Shaping a nanobody against a bacterial caspase family protein

The starting design is a nanobody that sits against a bacterial caspase family protein, or possibly one domain of it, using its CDR loops and part of its framework.

Target: MPKGFSLHIGLNSVDPQHYGGWDGKLGACEADAEDMELIAKSLHYNNVSTLLTAKATINNVINEIKKAATSLESGDIFFLSYSGHGGSVPDQDKDEDDGKDETWCLYDGQLPDDQLFSLWHLFREDVRIIVLSDSCHSGT

Starting design: EVQLQASGGGLVQAGGSLRLSCAASRSIDDFRVMGWYRQAPGKQRELVASIDTENDTYYPDSVKGRFAISRDNAENTVYLQMNSLKPEDTAVYYCNTLNYEIEHFWGQGTQVTVSS

Backbone model:
Amino acid sequence: MPKGFSLHIGLNSVDPQHYGGWDGKLGACEADAEDMELIAKSLHYNNVSTLLTAKATINNVINEIKKAATSLESGDIFFLSYSGHGGSVPDQDKDEDDGKDETWCLYDGQLPDDQLFSLWHLFREDVRIIVLSDSCHSGT
Amino acid sequence: EVQLQASGGGLVQAGGSLRLSCAASRSIDDFRVMGWYRQAPGKQRELVASIDTENDTYYPDSVKGRFAISRDNAENTVYLQMNSLKPEDTAVYYCNTLNYEIEHFWGQGTQVTVSS
Repeated sequence: MPKGFSLHIGLNSVDPQHYGGWDGKLGACEADAEDMELIAKSLHYNNVSTLLTAKATINNVINEIKKAATSLESGDIFFLSYSGHGGSVPDQDKDEDDGKDETWCLYDGQLPDDQLFSLWHLFREDVRIIVLSDSCHSGT
Repeated sequence: EVQLQASGGGLVQAGGSLRLSCAASRSIDDFRVMGWYRQAPGKQRELVASIDTENDTYYPDSVKGRFAISRDNAENTVYLQMNSLKPEDTAVYYCNTLNYEIEHFWGQGTQVTVSS
């Protein structure tokens, strides 16, 4: 039987100190993460973790992904869900085009897609990674 | 691309006042928030004031009641009025904006020095 780890991230706000004074309030993102948690439990995932708002820091998210990477083996499954704001940062590789890196707006900073993608290399070969991202741009 | 020009720093005695200005190269209505951070030597950069498009403001306790942020849409400029200055307010002050895509833009720093 394949093992499954899941991580569910939901933020109804962010830390204004890290976002120029913006608090990023949303109404339903914690509930979305809790719904995903229940789905993963109903599917009998072996480890189900949830990080809500103030707990959804860059370090906590990365540490949960690393924990899954060290525990899962070939044929196993990692299910990652995100509900919150999406943003962008400049691509740091010194070109002037629209090479912006999309981000998840975590509580204490943005997690760029490139950094998230680099974490997939920590998993053993043939681990299935399912990412469900439900990002909302600010301003709605 | 966004350019932010910060000015108004200087040397002032404790108890004095300064007004910082941040002029943007485009309409400041394009930004979700504009504000000011400061960084003293050996310290982390900290947010000291922000204002959004609805004129809602934020101040940490360390400056609340002494600092006031305002905006002038016609001049594309944000101001920081700093009153009752203390030596602890000595820092480089940076203008910052956050657009609706959650992208930060930074101005050049302006030095504020408060002598005792």

Residues are numbered sequentially along each chain, without an antibody numbering scheme. The binder's CDR1 and framework meet the target's Gln17, Gly20 and Trp22. CDR3 reaches from the target's Tyr19 to the strand carrying Ser88, and both CDRs contact the target's loop residue Ser138.

All structures and binding changes here are predicted, not measured. Each mutant is compared with the parent sequence, meaning the best design so far.

The binder's Ser50, in CDR2, just brushes the target's Gly20 and Gly21. What is the net effect of changing Ser50 to His? A large predicted loss in binding. The mutant cannot be placed reliably on the target, perhaps because a ring does not fit so close to the glycine backbone.

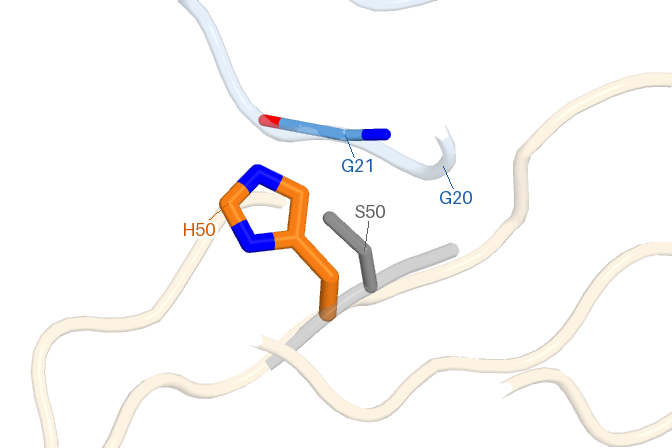
Ser50 to His beside target Gly20 and Gly21, with the old side chain gray, the new one orange and target residues blue. Throughout, dashed lines are the polar contacts of just the one model drawn; only those that persist from model to model count as bonds in the text.

The binder's Ile102, in CDR3, nestles among the target's Tyr19, Trp22, Gly87 and Cys105, and its backbone hydrogen-bonds to Gln110. Is it true that Ile102 to Val weakens binding? No, it is predicted to bind more tightly. Valine keeps all these contacts and also rests against Gln110, so a shorter branched side chain may seat better in this pocket. Val102 joins the parent sequence.

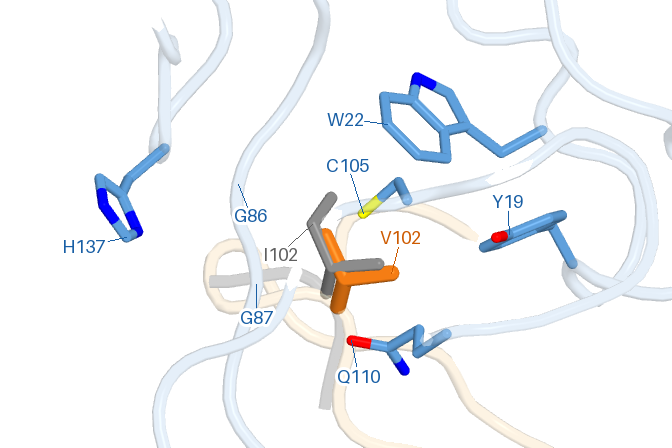
Ile102 to Val among target Tyr19, Trp22, Gly87, Cys105 and Gln110.

Does Ser50 to Asp, at the binder's light contact with Gly20 and Gly21, gain or lose affinity? It loses a great deal of predicted affinity. No dependable binding arrangement emerges. A carboxylate here would probably shed water without finding a compensating charge.

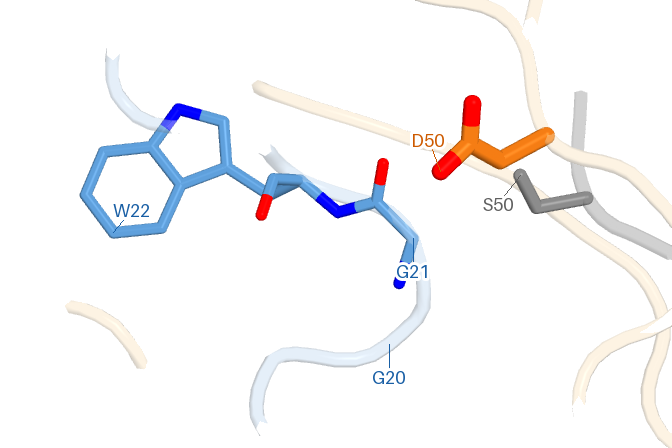
Ser50 to Asp near target Gly20, Gly21 and Trp22.

The binder's Leu98, in CDR3, lies against the target's Tyr19 and Trp22. What does Leu98 to Met do to affinity? It lowers the predicted affinity. Methionine touches the same rings, so the contacts do not explain the loss, though its flexibility may carry a cost.

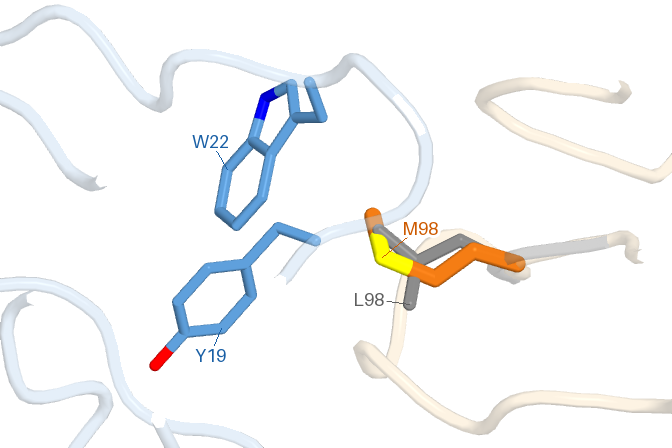
Leu98 to Met against target Tyr19 and Trp22.

Could you say whether Ser50 to Gln, again where the binder grazes the glycine pair, improves affinity? No, computed affinity drops sharply. The model finds no convincing placement. Glutamine is neutral and polar like serine, which suggests that size is a problem.

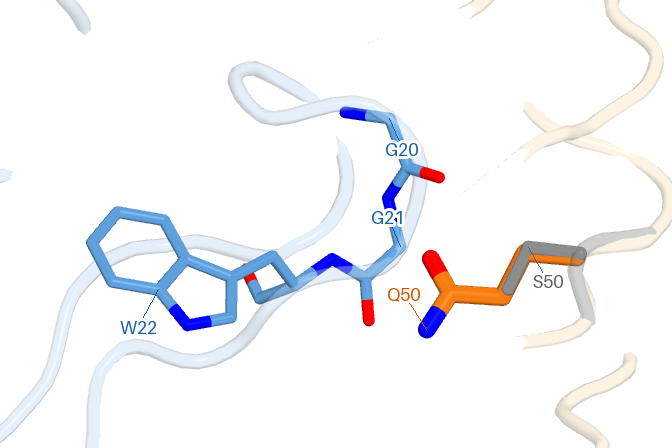
Ser50 to Gln, laid onto the earlier design's pose, near target Gly20, Gly21 and Trp22.

Would changing the binder's Leu98 to Trp, at its contact with Tyr19 and Trp22, improve our hit? No, it is a major predicted setback. The mutant's position on the target becomes uncertain. The indole probably needs more room than these rings leave.

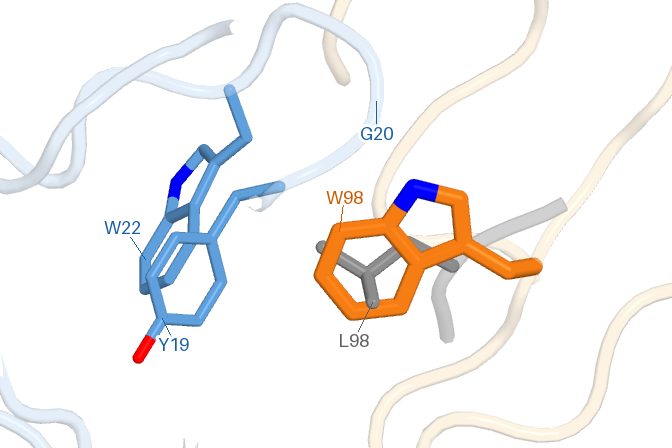
Leu98 to Trp near target Tyr19, Gly20 and Trp22.

The binder's Val102 fills the pocket formed by the target's Tyr19, Trp22, Gly87, Cys105 and Gln110. What is the net effect of Val102 to Ser? A large loss in predicted binding. Only the backbone hydrogen bond to Gln110 survives here, and the binder's Arg32 loses its bond to the Ser138 backbone. Serine seems too small and polar for a pocket that accepts isoleucine and valine.

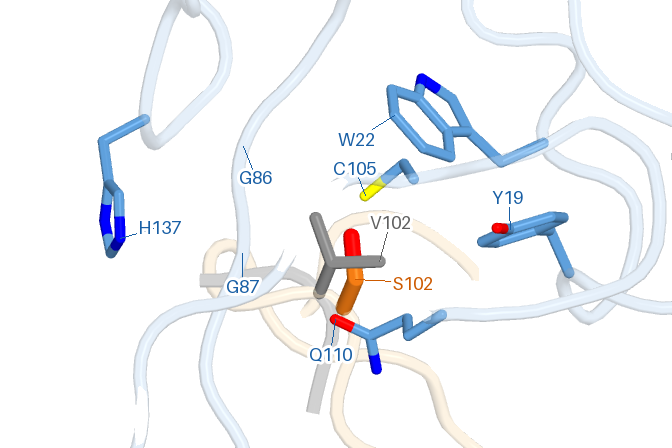
Val102 to Ser among target Tyr19, Trp22, Gly87, Cys105 and Gln110.

The binder's Glu103, in CDR3, leans on the target's Lys100 and forms a salt bridge with it. Is it true that Glu103 to Trp binds less tightly? Yes, weaker binding is predicted. Tryptophan touches Pro90 and Lys100, and the binder's Glu101 also comes against Lys100. These contacts apparently do not repay the lost salt bridge.

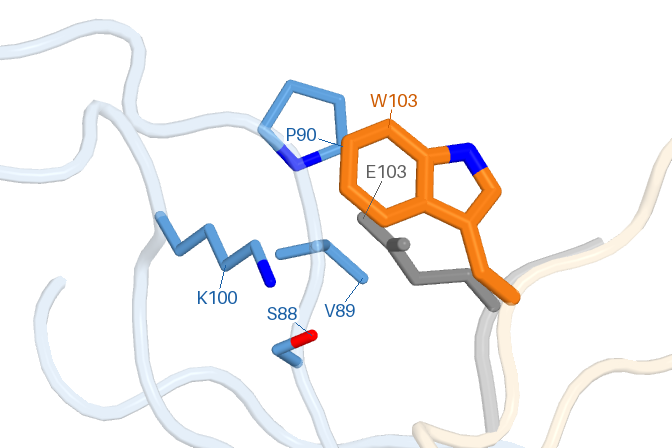
Glu103 to Trp beside target Ser88, Val89, Pro90 and Lys100.

Does Glu103 to Tyr, replacing that same salt bridge partner of Lys100, gain or lose affinity? It is predicted to gain affinity. Tyrosine lies along the target's Ser88, Val89, Pro90 and Lys100, although the binder's Val102 stops resting against Gln110. The single ring seems to match this strand better than tryptophan does, covering enough of it to outweigh the lost charge. Tyr103 is carried forward.

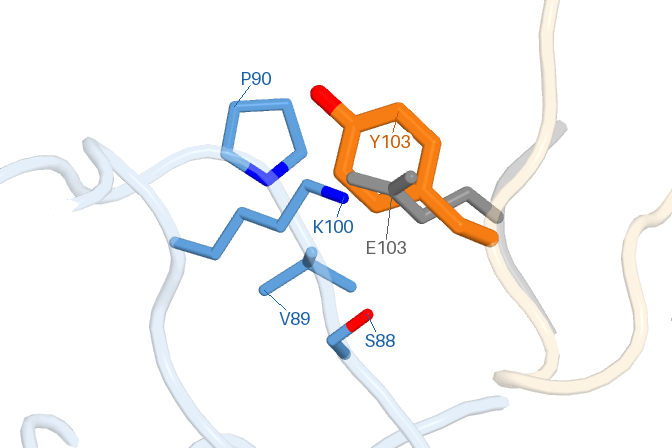
Glu103 to Tyr beside target Ser88, Val89, Pro90 and Lys100.

The binder's Val33, in CDR1, touches the target's Gly20 and Trp22. What does Val33 to Thr do to affinity? It raises the modelled affinity. Threonine gives up Trp22 but stays against Gly20 and hydrogen-bonds to its backbone. A hydroxyl on a valine-sized side chain probably suits this exposed backbone. Thr33 enters the parent sequence.

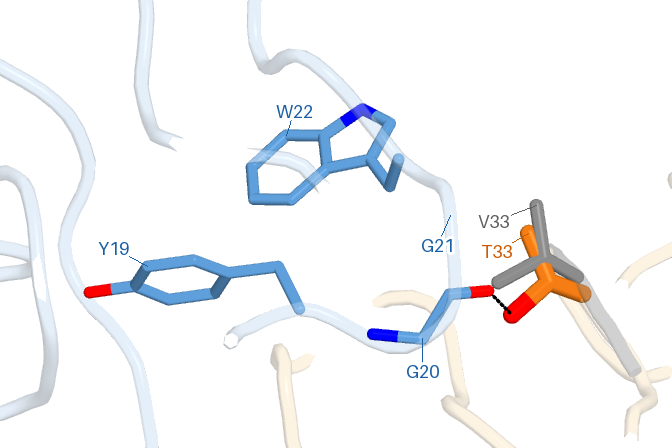
Val33 to Thr near target Tyr19, Gly20, Gly21 and Trp22.

In this parent sequence, the binder's Ser50 also hydrogen-bonds to the Gly20 backbone. Could you say whether Ser50 to Lys improves affinity? No, predicted affinity falls steeply. No trustworthy complex emerges. Histidine, aspartate, glutamine and lysine differ in charge but all exceed serine in size, so crowding is the simplest inference.

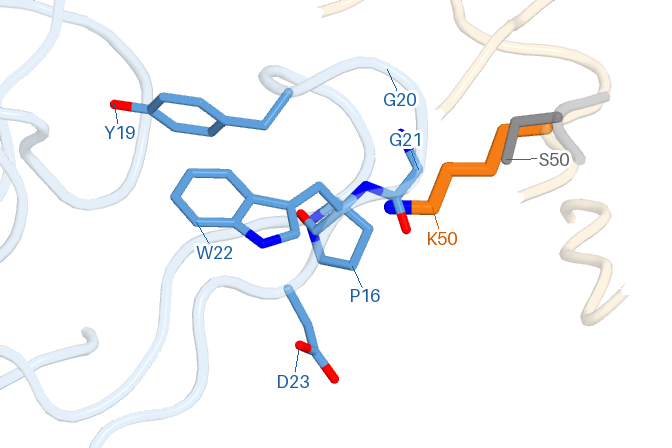
Ser50 to Lys, laid onto the earlier design's pose, near target Tyr19, Gly20, Gly21 and Trp22.

The binder's Tyr100, in CDR3, now rests on the target's Thr140. Would changing Tyr100 to Val improve our hit? No, it is predicted to be a lateral change. Valine only skims the target's His137, suggesting that the ring contributes little. Tyr100 stays.

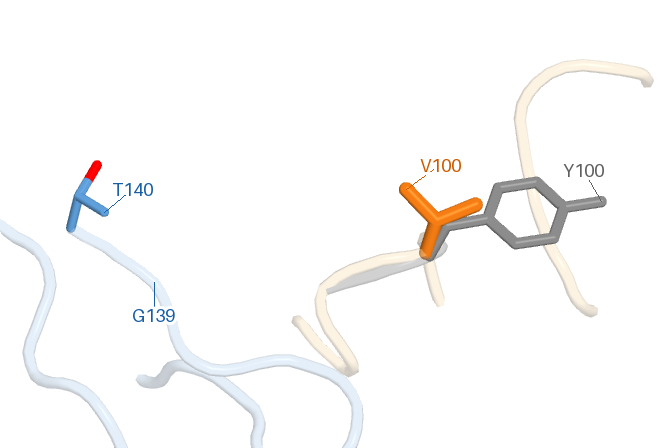
Tyr100 to Val near target Gly139 and Thr140.

The binder's Arg32, in CDR1, lies against the target's Trp22 and hydrogen-bonds to the Ser138 backbone. What is the net effect of Arg32 to Thr? A large computed loss in binding. Threonine still touches Trp22, but the hydrogen bond is gone. Arginine's reach probably lets it tie these two target loops to the binder.

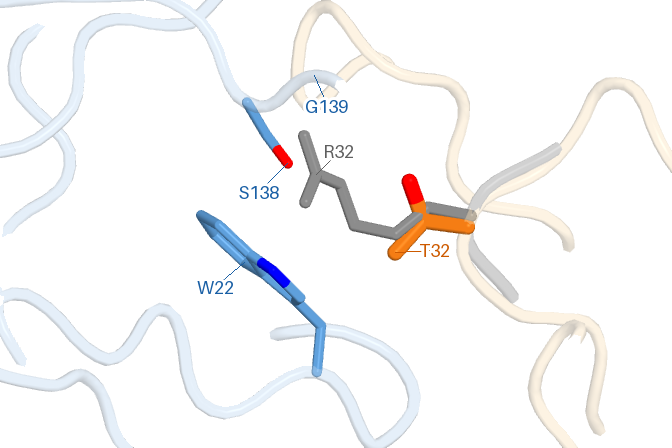
Arg32 to Thr near target Trp22, Ser138 and Gly139.

The binder's Leu98 still contacts Tyr19 and Trp22, but the parent sequence now includes Thr33 and Tyr103. Is it true that Leu98 to Met weakens binding in this setting? No, predicted binding is roughly equal. Methionine keeps only Trp22. The binder's Tyr58 gains contacts with Gln17 and Gly21, including a hydrogen bond to Gln17, while its Tyr37 loses some hold on Gln17 and Gly20 and its His104 leaves Tyr19. These shifts may cancel, suggesting that a replacement's effect depends on its surroundings. Leu98 stays.

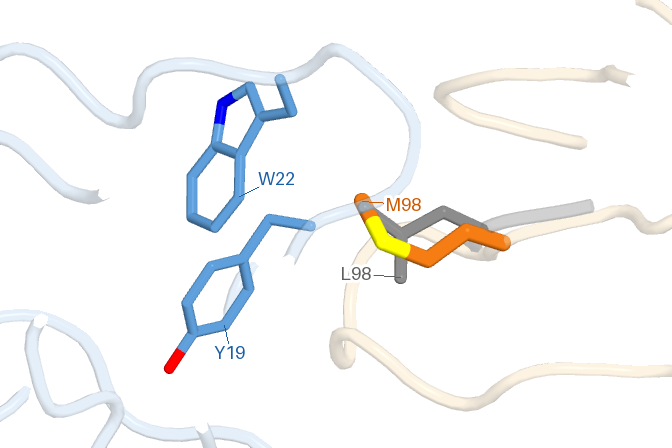
Leu98 to Met beside target Tyr19 and Trp22.

Does Tyr100 to Arg, where the binder's ring meets Thr140, gain or lose affinity? Neither, as predicted affinity is about the same. Arginine trades that contact for a hydrogen bond to the target's Gly139 backbone. Three very different side chains perform alike, so this position seems tolerant. Tyr100 is retained.

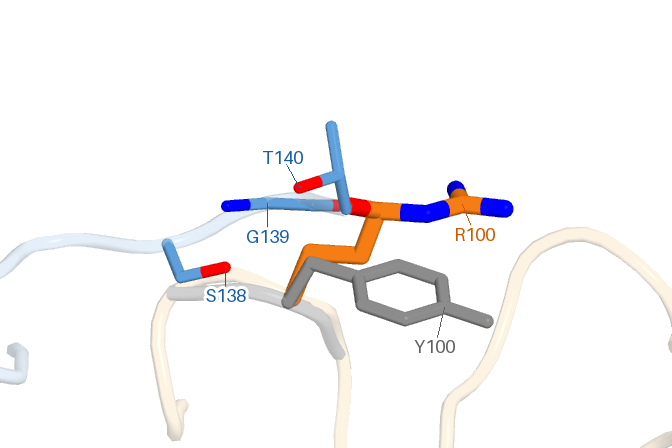
Tyr100 to Arg near target Ser138, Gly139 and Thr140.

The best design overall combines Val33 to Thr, Ile102 to Val and Glu103 to Tyr. It is predicted to bind far better than the starting design, with a confidently modelled interface.

Final design: EVQLQASGGGLVQAGGSLRLSCAASRSIDDFRTMGWYRQAPGKQRELVASIDTENDTYYPDSVKGRFAISRDNAENTVYLQMNSLKPEDTAVYYCNTLNYEVYHFWGQGTQVTVSS

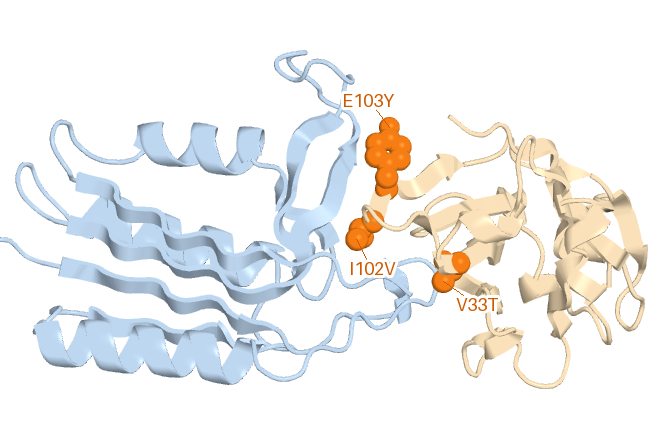
The whole final complex, with the target pale blue, the binder pale orange and side chains that differ from the start as orange spheres.

Against this target, the predictions favor a close fit around its Tyr19, Gly20 and Trp22. The Gly20 backbone is best met by small hydroxyl side chains at binder positions 33 and 50, alongside framework Tyr37 and Leu47. The aromatic rings call for compact hydrophobic partners, leucine at binder position 98 and valine at 102.

On either side, the predictions favor the binder's Arg32 reaching the Ser138 backbone and its Tyr103 covering the target's Ser88 to Pro90 and Lys100. In the final model, the binder's Glu101 pairs with the Ser88 backbone and forms a salt bridge with Lys100. Binder position 100 appears flexible in what it accepts. The choices to avoid are larger side chains at binder position 50, tryptophan at 98 or 103, serine at 102, and a short side chain such as threonine at 32.